# Mutating a nanobody against a bacterial STAS/SEC14 domain-containing protein

The surface this nanobody covers is mostly helical, with a short stretch of strand alongside, and mixes exposed hydrophobic side chains with charged ones. It belongs to a bacterial STAS/SEC14 domain-containing protein, of which the sequence here may be a single domain.

Target sequence: MAIAFNYIVENDLFRVKASGKDENLEEVNAYGMVIIKAALDHGSVRVLCDESCLEYSLGTIDTFESARFISQHAPKIAKIAILCRAEDFDTAIFWETVAVNRGLQVRVFNRADKAEEWLNIS

Starting nanobody: DVQLQASGGGSVQAGGSLRLSCVASQNISSFVFMGWYRQVPGSQRERVALIYGDRTNYAGSVEGRFTISRDNAKNSIYLQMNNLKPEDSAVYYCRAKGFDDYWGQGTQVTVSS

Predicted complex (target, then binder):
């Protein structure tokens, strides 16, 4: 099964809540493109992706390709925080490193308060 | 092929300290992250501490008591474990992750009450 998500736009802040399981690269990329397009359409410069209820299941190669694909399409001026499950943090760090090396302003967190602090949310 | 050699385990009383070492057979600066994991029989390995770039991350159960560090010149990472508790008893494994994933053989830590 798939990634379930919704989003809310608050001025320049774009909040995503996602759940379910990321089982294949095609689905992950489709989810990412919807979020990217919506954030671009609203001119959002801060993005909080709450994926703390989303189970990560991609292997290393697909994780790399996901980061490559998202980095090609996401706005480089946006600051992106990704909140993940504690048990997925290792995979998330790998994704972050690939994305940052391709110019994305992104950081992963396993604590919500740290993600909000990084984005300057009060 | 990268080999990781973990050492420094042993037996201590609760409240004691130990320092674990992990030496890699080649340059560690190219890994995305390195870290320490632990496992008790019958359970899955759990993350204890990670070091990546200029940042660290700790499991909540060890935060404030354990410190991970890295010495690139010695191709090593360390785990300083203070105020040890019986629930810290486990086999501790070091890990190095880039595109490939390498694990050490583990070192036993036993904390008696």

None of these binders has been made or tested, and all structures and effects on binding are predictions. Numbering runs sequentially along each chain and follows no antibody scheme. Every mutation is in the nanobody, and each step is compared with the current lead, which at first is the starting design.

## Step 1: R to L at position 55

What happens when this CDR2 arginine becomes leucine?

The variant is predicted to bind much more weakly and is dropped. The binder's R55 forms a salt bridge with target E96 and lies against target R107, despite their like charges. Leucine cannot pair with E96, which may be why the variant has no reliable placement.

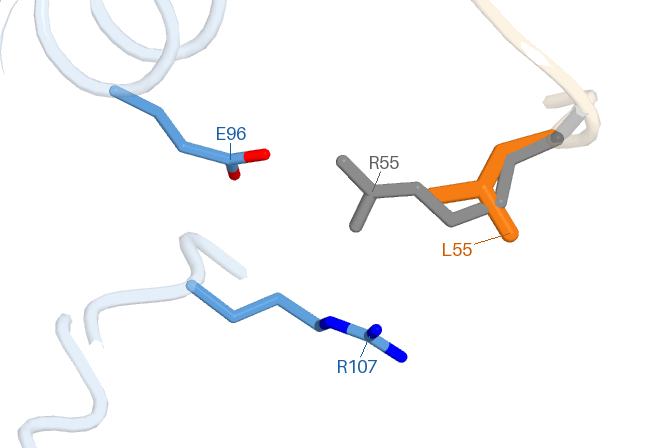
R to L at position 55, laid onto the earlier pose near E96 and R107, with the old side chain gray, the new one orange and target residues blue. Only one of the repeated predictions is pictured each time, with dashes for its possible hydrogen bonds; only those that persist from model to model count as bonds in the text.

## Step 2: K to A at position 97

How does alanine fare in place of this CDR3 lysine?

It ranks worse, so the lysine stays. K97 hydrogen-bonds to target T60, whereas alanine has neither the reach nor a side-chain donor. Losing that bond is a plausible cause, though the new complex is too uncertain to show it.

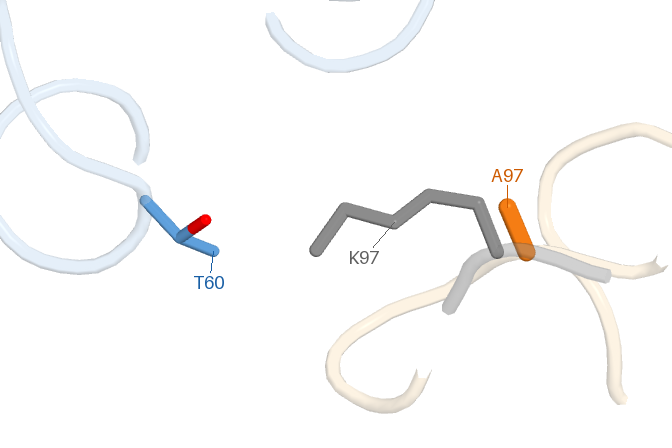
K to A at position 97, with target T60.

## Step 3: F to P at position 99

What does proline do at this CDR3 position?

It brings a large predicted loss and is not kept. F99 rests against target T60 and F64, and with proline no dependable binding geometry emerges. Proline offers less hydrophobic surface and constrains the backbone, and either could disturb the loop's fit.

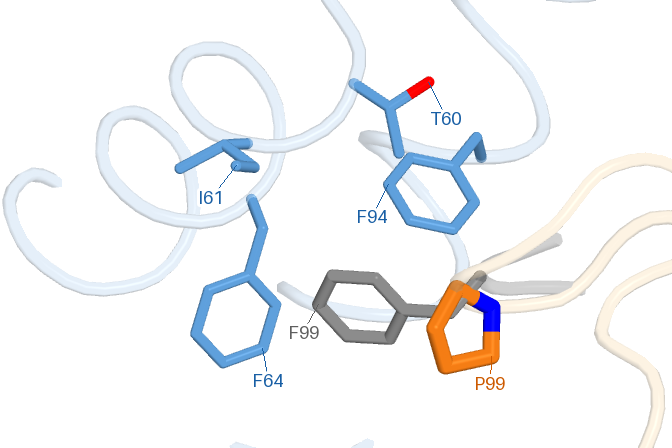
F to P at position 99, with target T60, I61, F64 and F94.

## Step 4: R to E at position 55, G to I at position 98

How do a charge reversal in CDR2 and added bulk in CDR3 combine?

The modelled interaction gets much weaker, and both are discarded. Glutamate might suit target R107, but it would put a like charge by target E96, the former partner of R55. G98 only grazes target F94, and isoleucine could crowd or stiffen its loop. The complex is poorly defined, and the two effects cannot be separated.

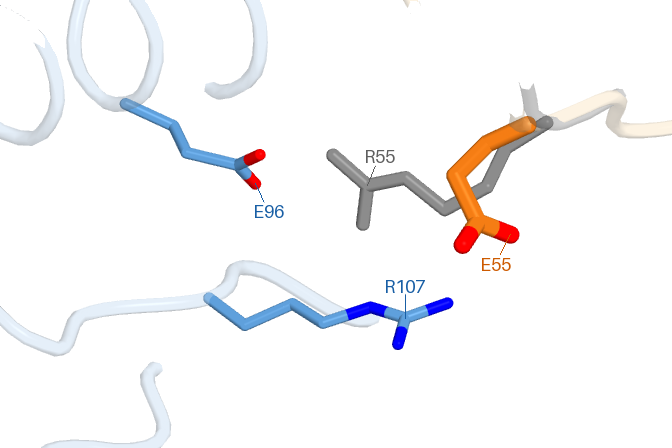
R to E at position 55, with target E96 and R107.

## Step 5: N to S at position 57, F to P at position 99

What follows when a CDR2 serine accompanies the CDR3 proline?

The pair ranks far worse, leaving the current lead unchanged. N57 lies against target F89, and F99 against target T60 and F64, but the variant's contacts cannot be trusted. Proline alone already gives a large predicted loss, so this says little about serine.

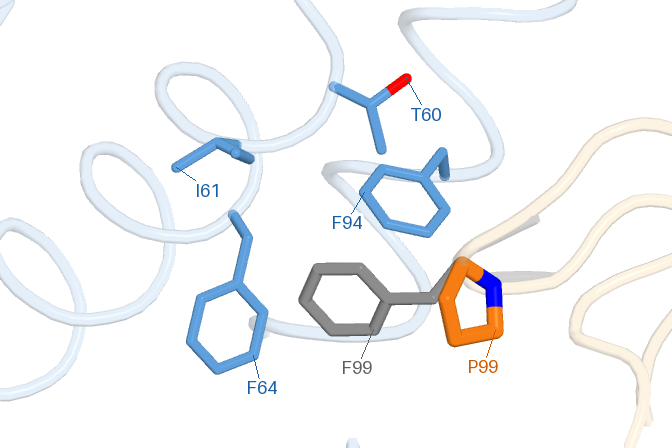
F to P at position 99, with target T60, I61, F64 and F94.

## Step 6: F to S at position 99

What if serine takes this CDR3 position?

The variant is predicted to bind more weakly and is set aside. Small, polar serine can hardly cover target T60 and F64 as phenylalanine does, and the binder's placement becomes uncertain. Since serine lacks proline's backbone constraint, the hydrophobic side chain itself seems to matter.

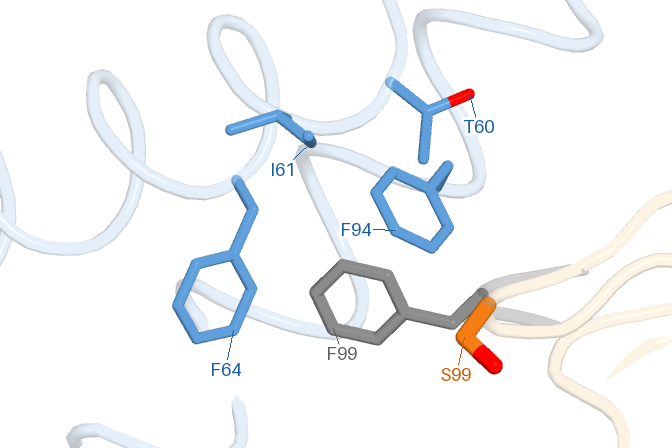
F to S at position 99, with target T60, I61, F64 and F94.

## Step 7: R to F at position 95

How does an aromatic ring compare with this CDR3 arginine?

The result is a predicted loss, and arginine is retained. R95 makes a salt bridge with target D90, which the binder's framework residues Y37 and R47 also engage. Phenylalanine would give that carboxylate a nonpolar neighbor, a likely reason no convincing complex appears.

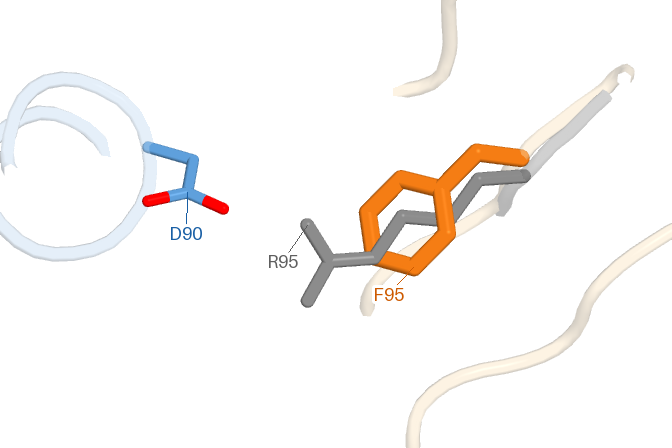
R to F at position 95, with target D90.

## Step 8: Y to T at position 52, F to L at position 99

What comes of replacing an aromatic residue in both CDR2 and CDR3?

A large predicted gain makes this variant the current lead. Y52 lies against target F89 and I93, whereas T52 meets target T97. L99 stays hydrophobic but only brushes target T60 and F64.

Elsewhere, binder F33 gains contact with target F94, binder L50 reaches target I93, and binder R55 hydrogen-bonds to the backbone of target V108. Smaller side chains may let the nanobody settle more closely, but neither mutation can be credited alone.

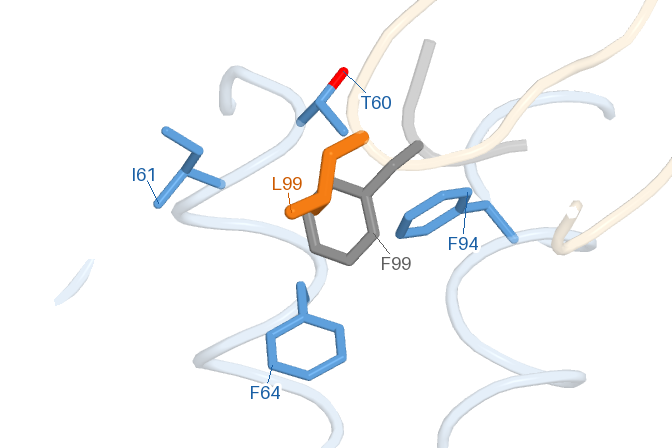
F to L at position 99, with target T60, I61, F64 and F94.

## Step 9: K to R at position 97

What happens when one positive residue replaces another in CDR3?

The modelled interaction becomes much weaker, so lysine remains. In the current lead, K97 hydrogen-bonds to target T60 and lies against T60 and F94, and arginine does the same. Binder T52 loses its contact with target T97, but the contacts do not really explain so large a drop.

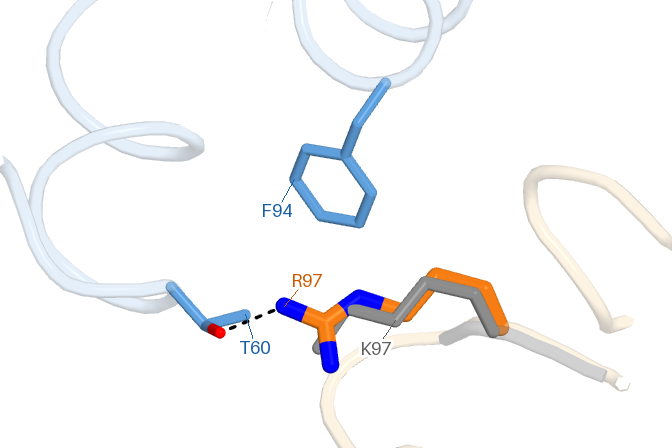
K to R at position 97, with target T60 and F94.

## Step 10: T to Y at position 52, K to M at position 97

How does the original CDR2 tyrosine fare alongside a CDR3 methionine?

This combination ranks far worse and is dropped. Tyrosine restores bulk where T52 meets target T97. Methionine is long like lysine but lacks the amino group that bonds to target T60. Either change could be responsible, and the model offers no credible arrangement to inspect.

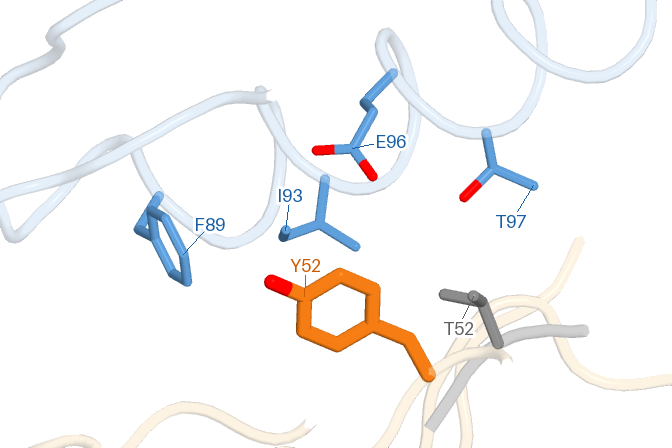
T to Y at position 52, with target F89, I93, E96 and T97.

## Step 11: N to S at position 57

What does this CDR2 serine do on its own?

The variant is predicted to bind more tightly and becomes the current lead. Asparagine and serine both sit against target F89, so the contacts do not explain the gain. A smaller side chain may simply fit beside the ring more easily. The loss in step 5 now looks more likely to stem from proline.

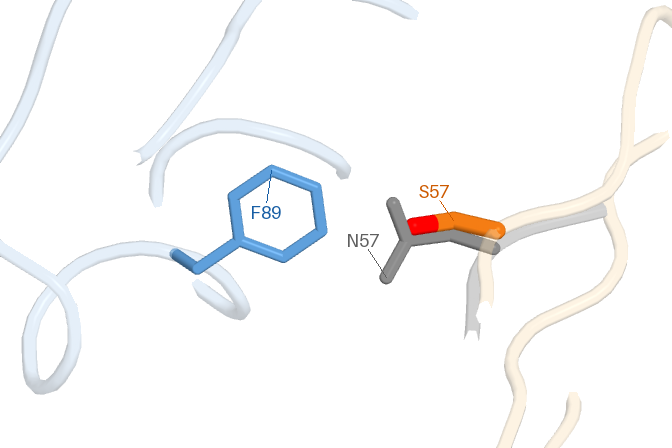
N to S at position 57, with target F89.

## Step 12: V to M at position 32

What is the effect of a longer side chain in CDR1?

The modelled interaction gets stronger, and methionine is carried forward. V32 contacts target F94 and T97. M32 keeps both, reaches target V98 and adds a backbone hydrogen bond to T97. Its flexible, nonpolar chain probably covers this helix more fully, enough to offset binder T52 losing touch with T97.

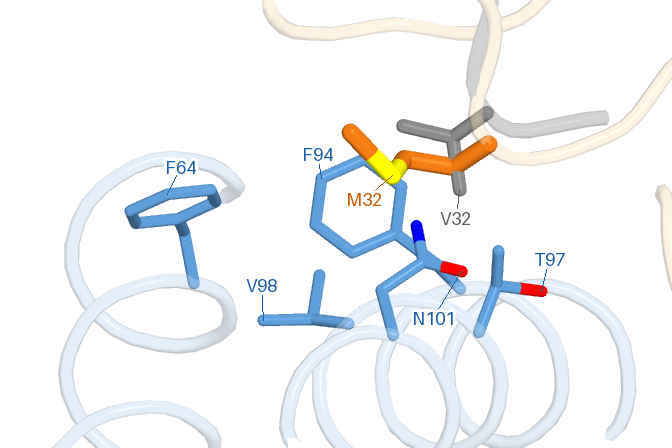
V to M at position 32, with target F64, F94, T97, V98 and N101.

## Step 13: L to V at position 50

How does a shorter hydrophobic residue fare here in CDR2?

It produces a large predicted loss, and leucine stays. L50 spans target F89 and I93. Valine is shorter and branches nearer the backbone, so it may fail to fill that space, though the variant cannot be positioned with confidence.

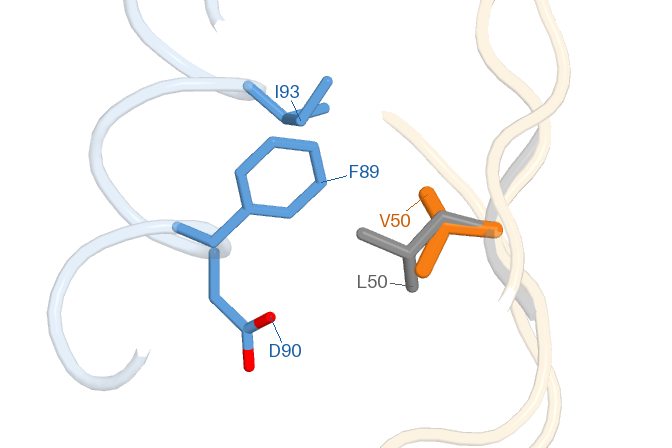
L to V at position 50, laid onto the earlier pose near target F89, D90 and I93.

## Step 14: F to L at position 33

What happens when leucine replaces this CDR1 ring?

The variant is predicted to bind far more weakly and is not kept. F33 covers target D90, I93 and F94, while L33 retains only I93. Binder M32 picks up target F64, but that apparently cannot replace a broad, flat ring in the middle of the site.

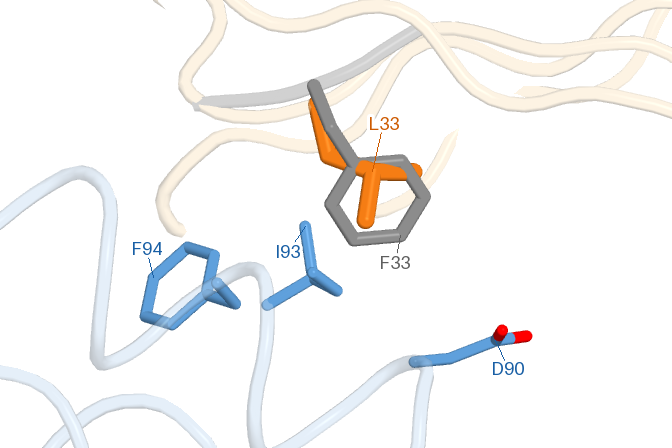
F to L at position 33, with target D90, I93 and F94.

## Step 15: L to I at position 50, R to L at position 55

How do these two CDR2 mutations behave together?

They rank far worse, and neither is adopted. Isoleucine shifts the branch point of the side chain facing target F89 and I93. Leucine at 55 cannot form arginine's salt bridge to target E96, and probably forfeits the bond to the V108 backbone. No reliable complex results, and because that leucine alone gives a large predicted loss in step 1, isoleucine's share is unknown.

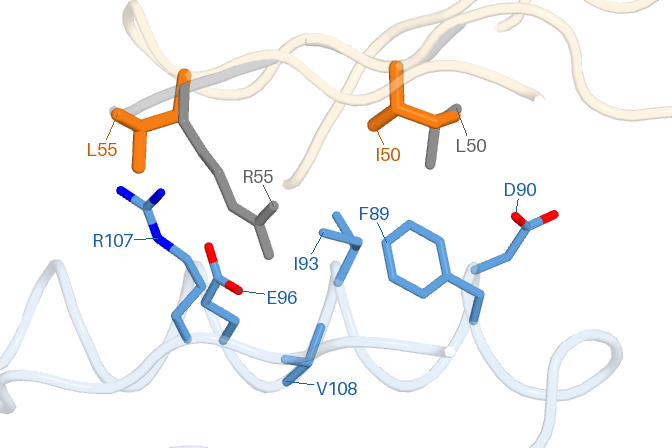
L to I at position 50 and R to L at position 55, laid onto the earlier pose near target F89, D90, I93, E96, R107 and V108.

## Step 16: K to S at position 97

What does a short polar residue do at this CDR3 position?

The predicted loss is large, so the current lead stands. K97 hydrogen-bonds to target T60 and rests on target F94. Serine can form hydrogen bonds but is probably too short for these roles, and the binder's orientation is left unresolved.

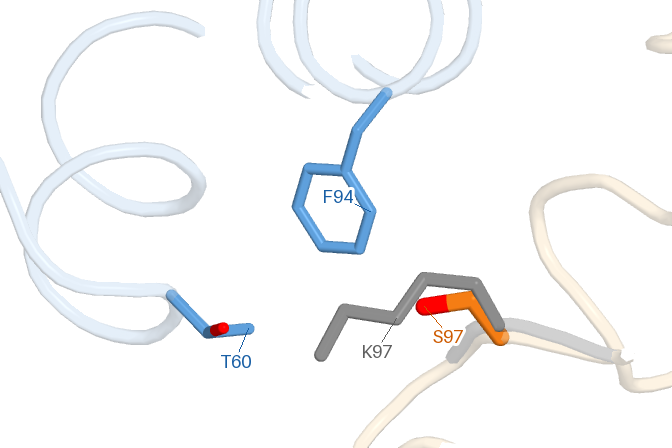
K to S at position 97, laid onto the earlier pose near target T60 and F94.

## Step 17: S to A at position 57

What changes when this CDR2 residue loses its hydroxyl?

The variant ranks about the same, and serine is kept. Alanine contacts target F89 just as serine does. This suggests that small size matters more here than the hydroxyl.

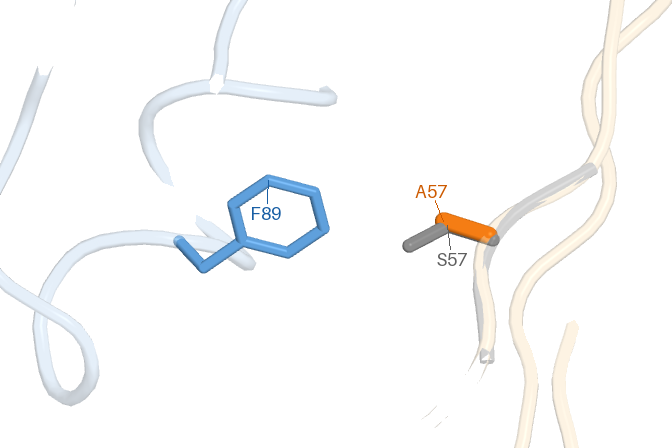
S to A at position 57, with target F89.

## Step 18: K to L at position 97

How does a nonpolar, branched residue compare with the CDR3 lysine?

The modelled interaction gets far weaker, and the mutation is discarded. Leucine might suit target F94 but cannot supply lysine's hydrogen bond to T60, and its placement is uncertain. Since arginine keeps that bond and still ranks far worse, lysine's particular shape probably matters too.

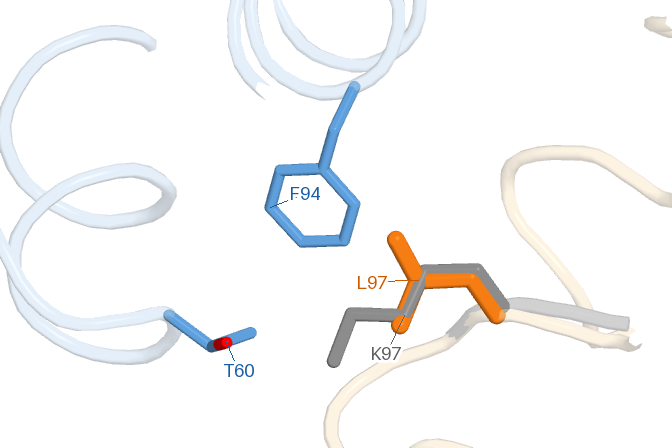
K to L at position 97, with target T60 and F94.

## The final design

The best design is the lead from step 12, which ranks far better than the start and has a confidently predicted interface. It carries V to M at position 32, Y to T at position 52, N to S at position 57 and F to L at position 99.

Final nanobody: DVQLQASGGGSVQAGGSLRLSCVASQNISSFMFMGWYRQVPGSQRERVALITGDRTSYAGSVEGRFTISRDNAKNSIYLQMNNLKPEDSAVYYCRAKGLDDYWGQGTQVTVSS

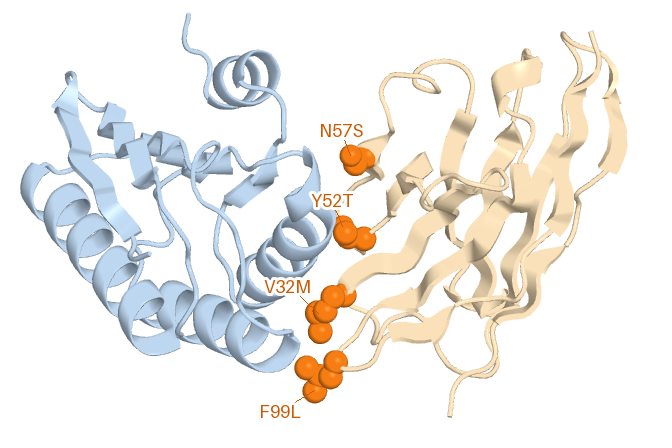
The final complex, with the target pale blue, the binder pale orange and side chains that differ from the start as orange spheres.

## What this target wants from a binder

The predictions favor close hydrophobic cover of the target helix bearing F89, I93, F94, T97 and V98. On the binder, that means an aromatic F33, the reach of L50, a long and flexible M32, and a small serine or alanine at 57. T52 and L99 are favored as a pair, with leucine lying against target F64.

They also favor specific polar partners: binder R55 for target E96 and the V108 backbone, R95 for target D90, and K97 for target T60. Framework Y37 and R47 engage D90 as well, but are never varied here.

The changes to avoid, by these predictions, are nonpolar replacements for R55 or R95, valine at 50, leucine at 33, and proline or serine at 99. At position 97, every design that gives up lysine ranks worse, even when arginine preserves the charge.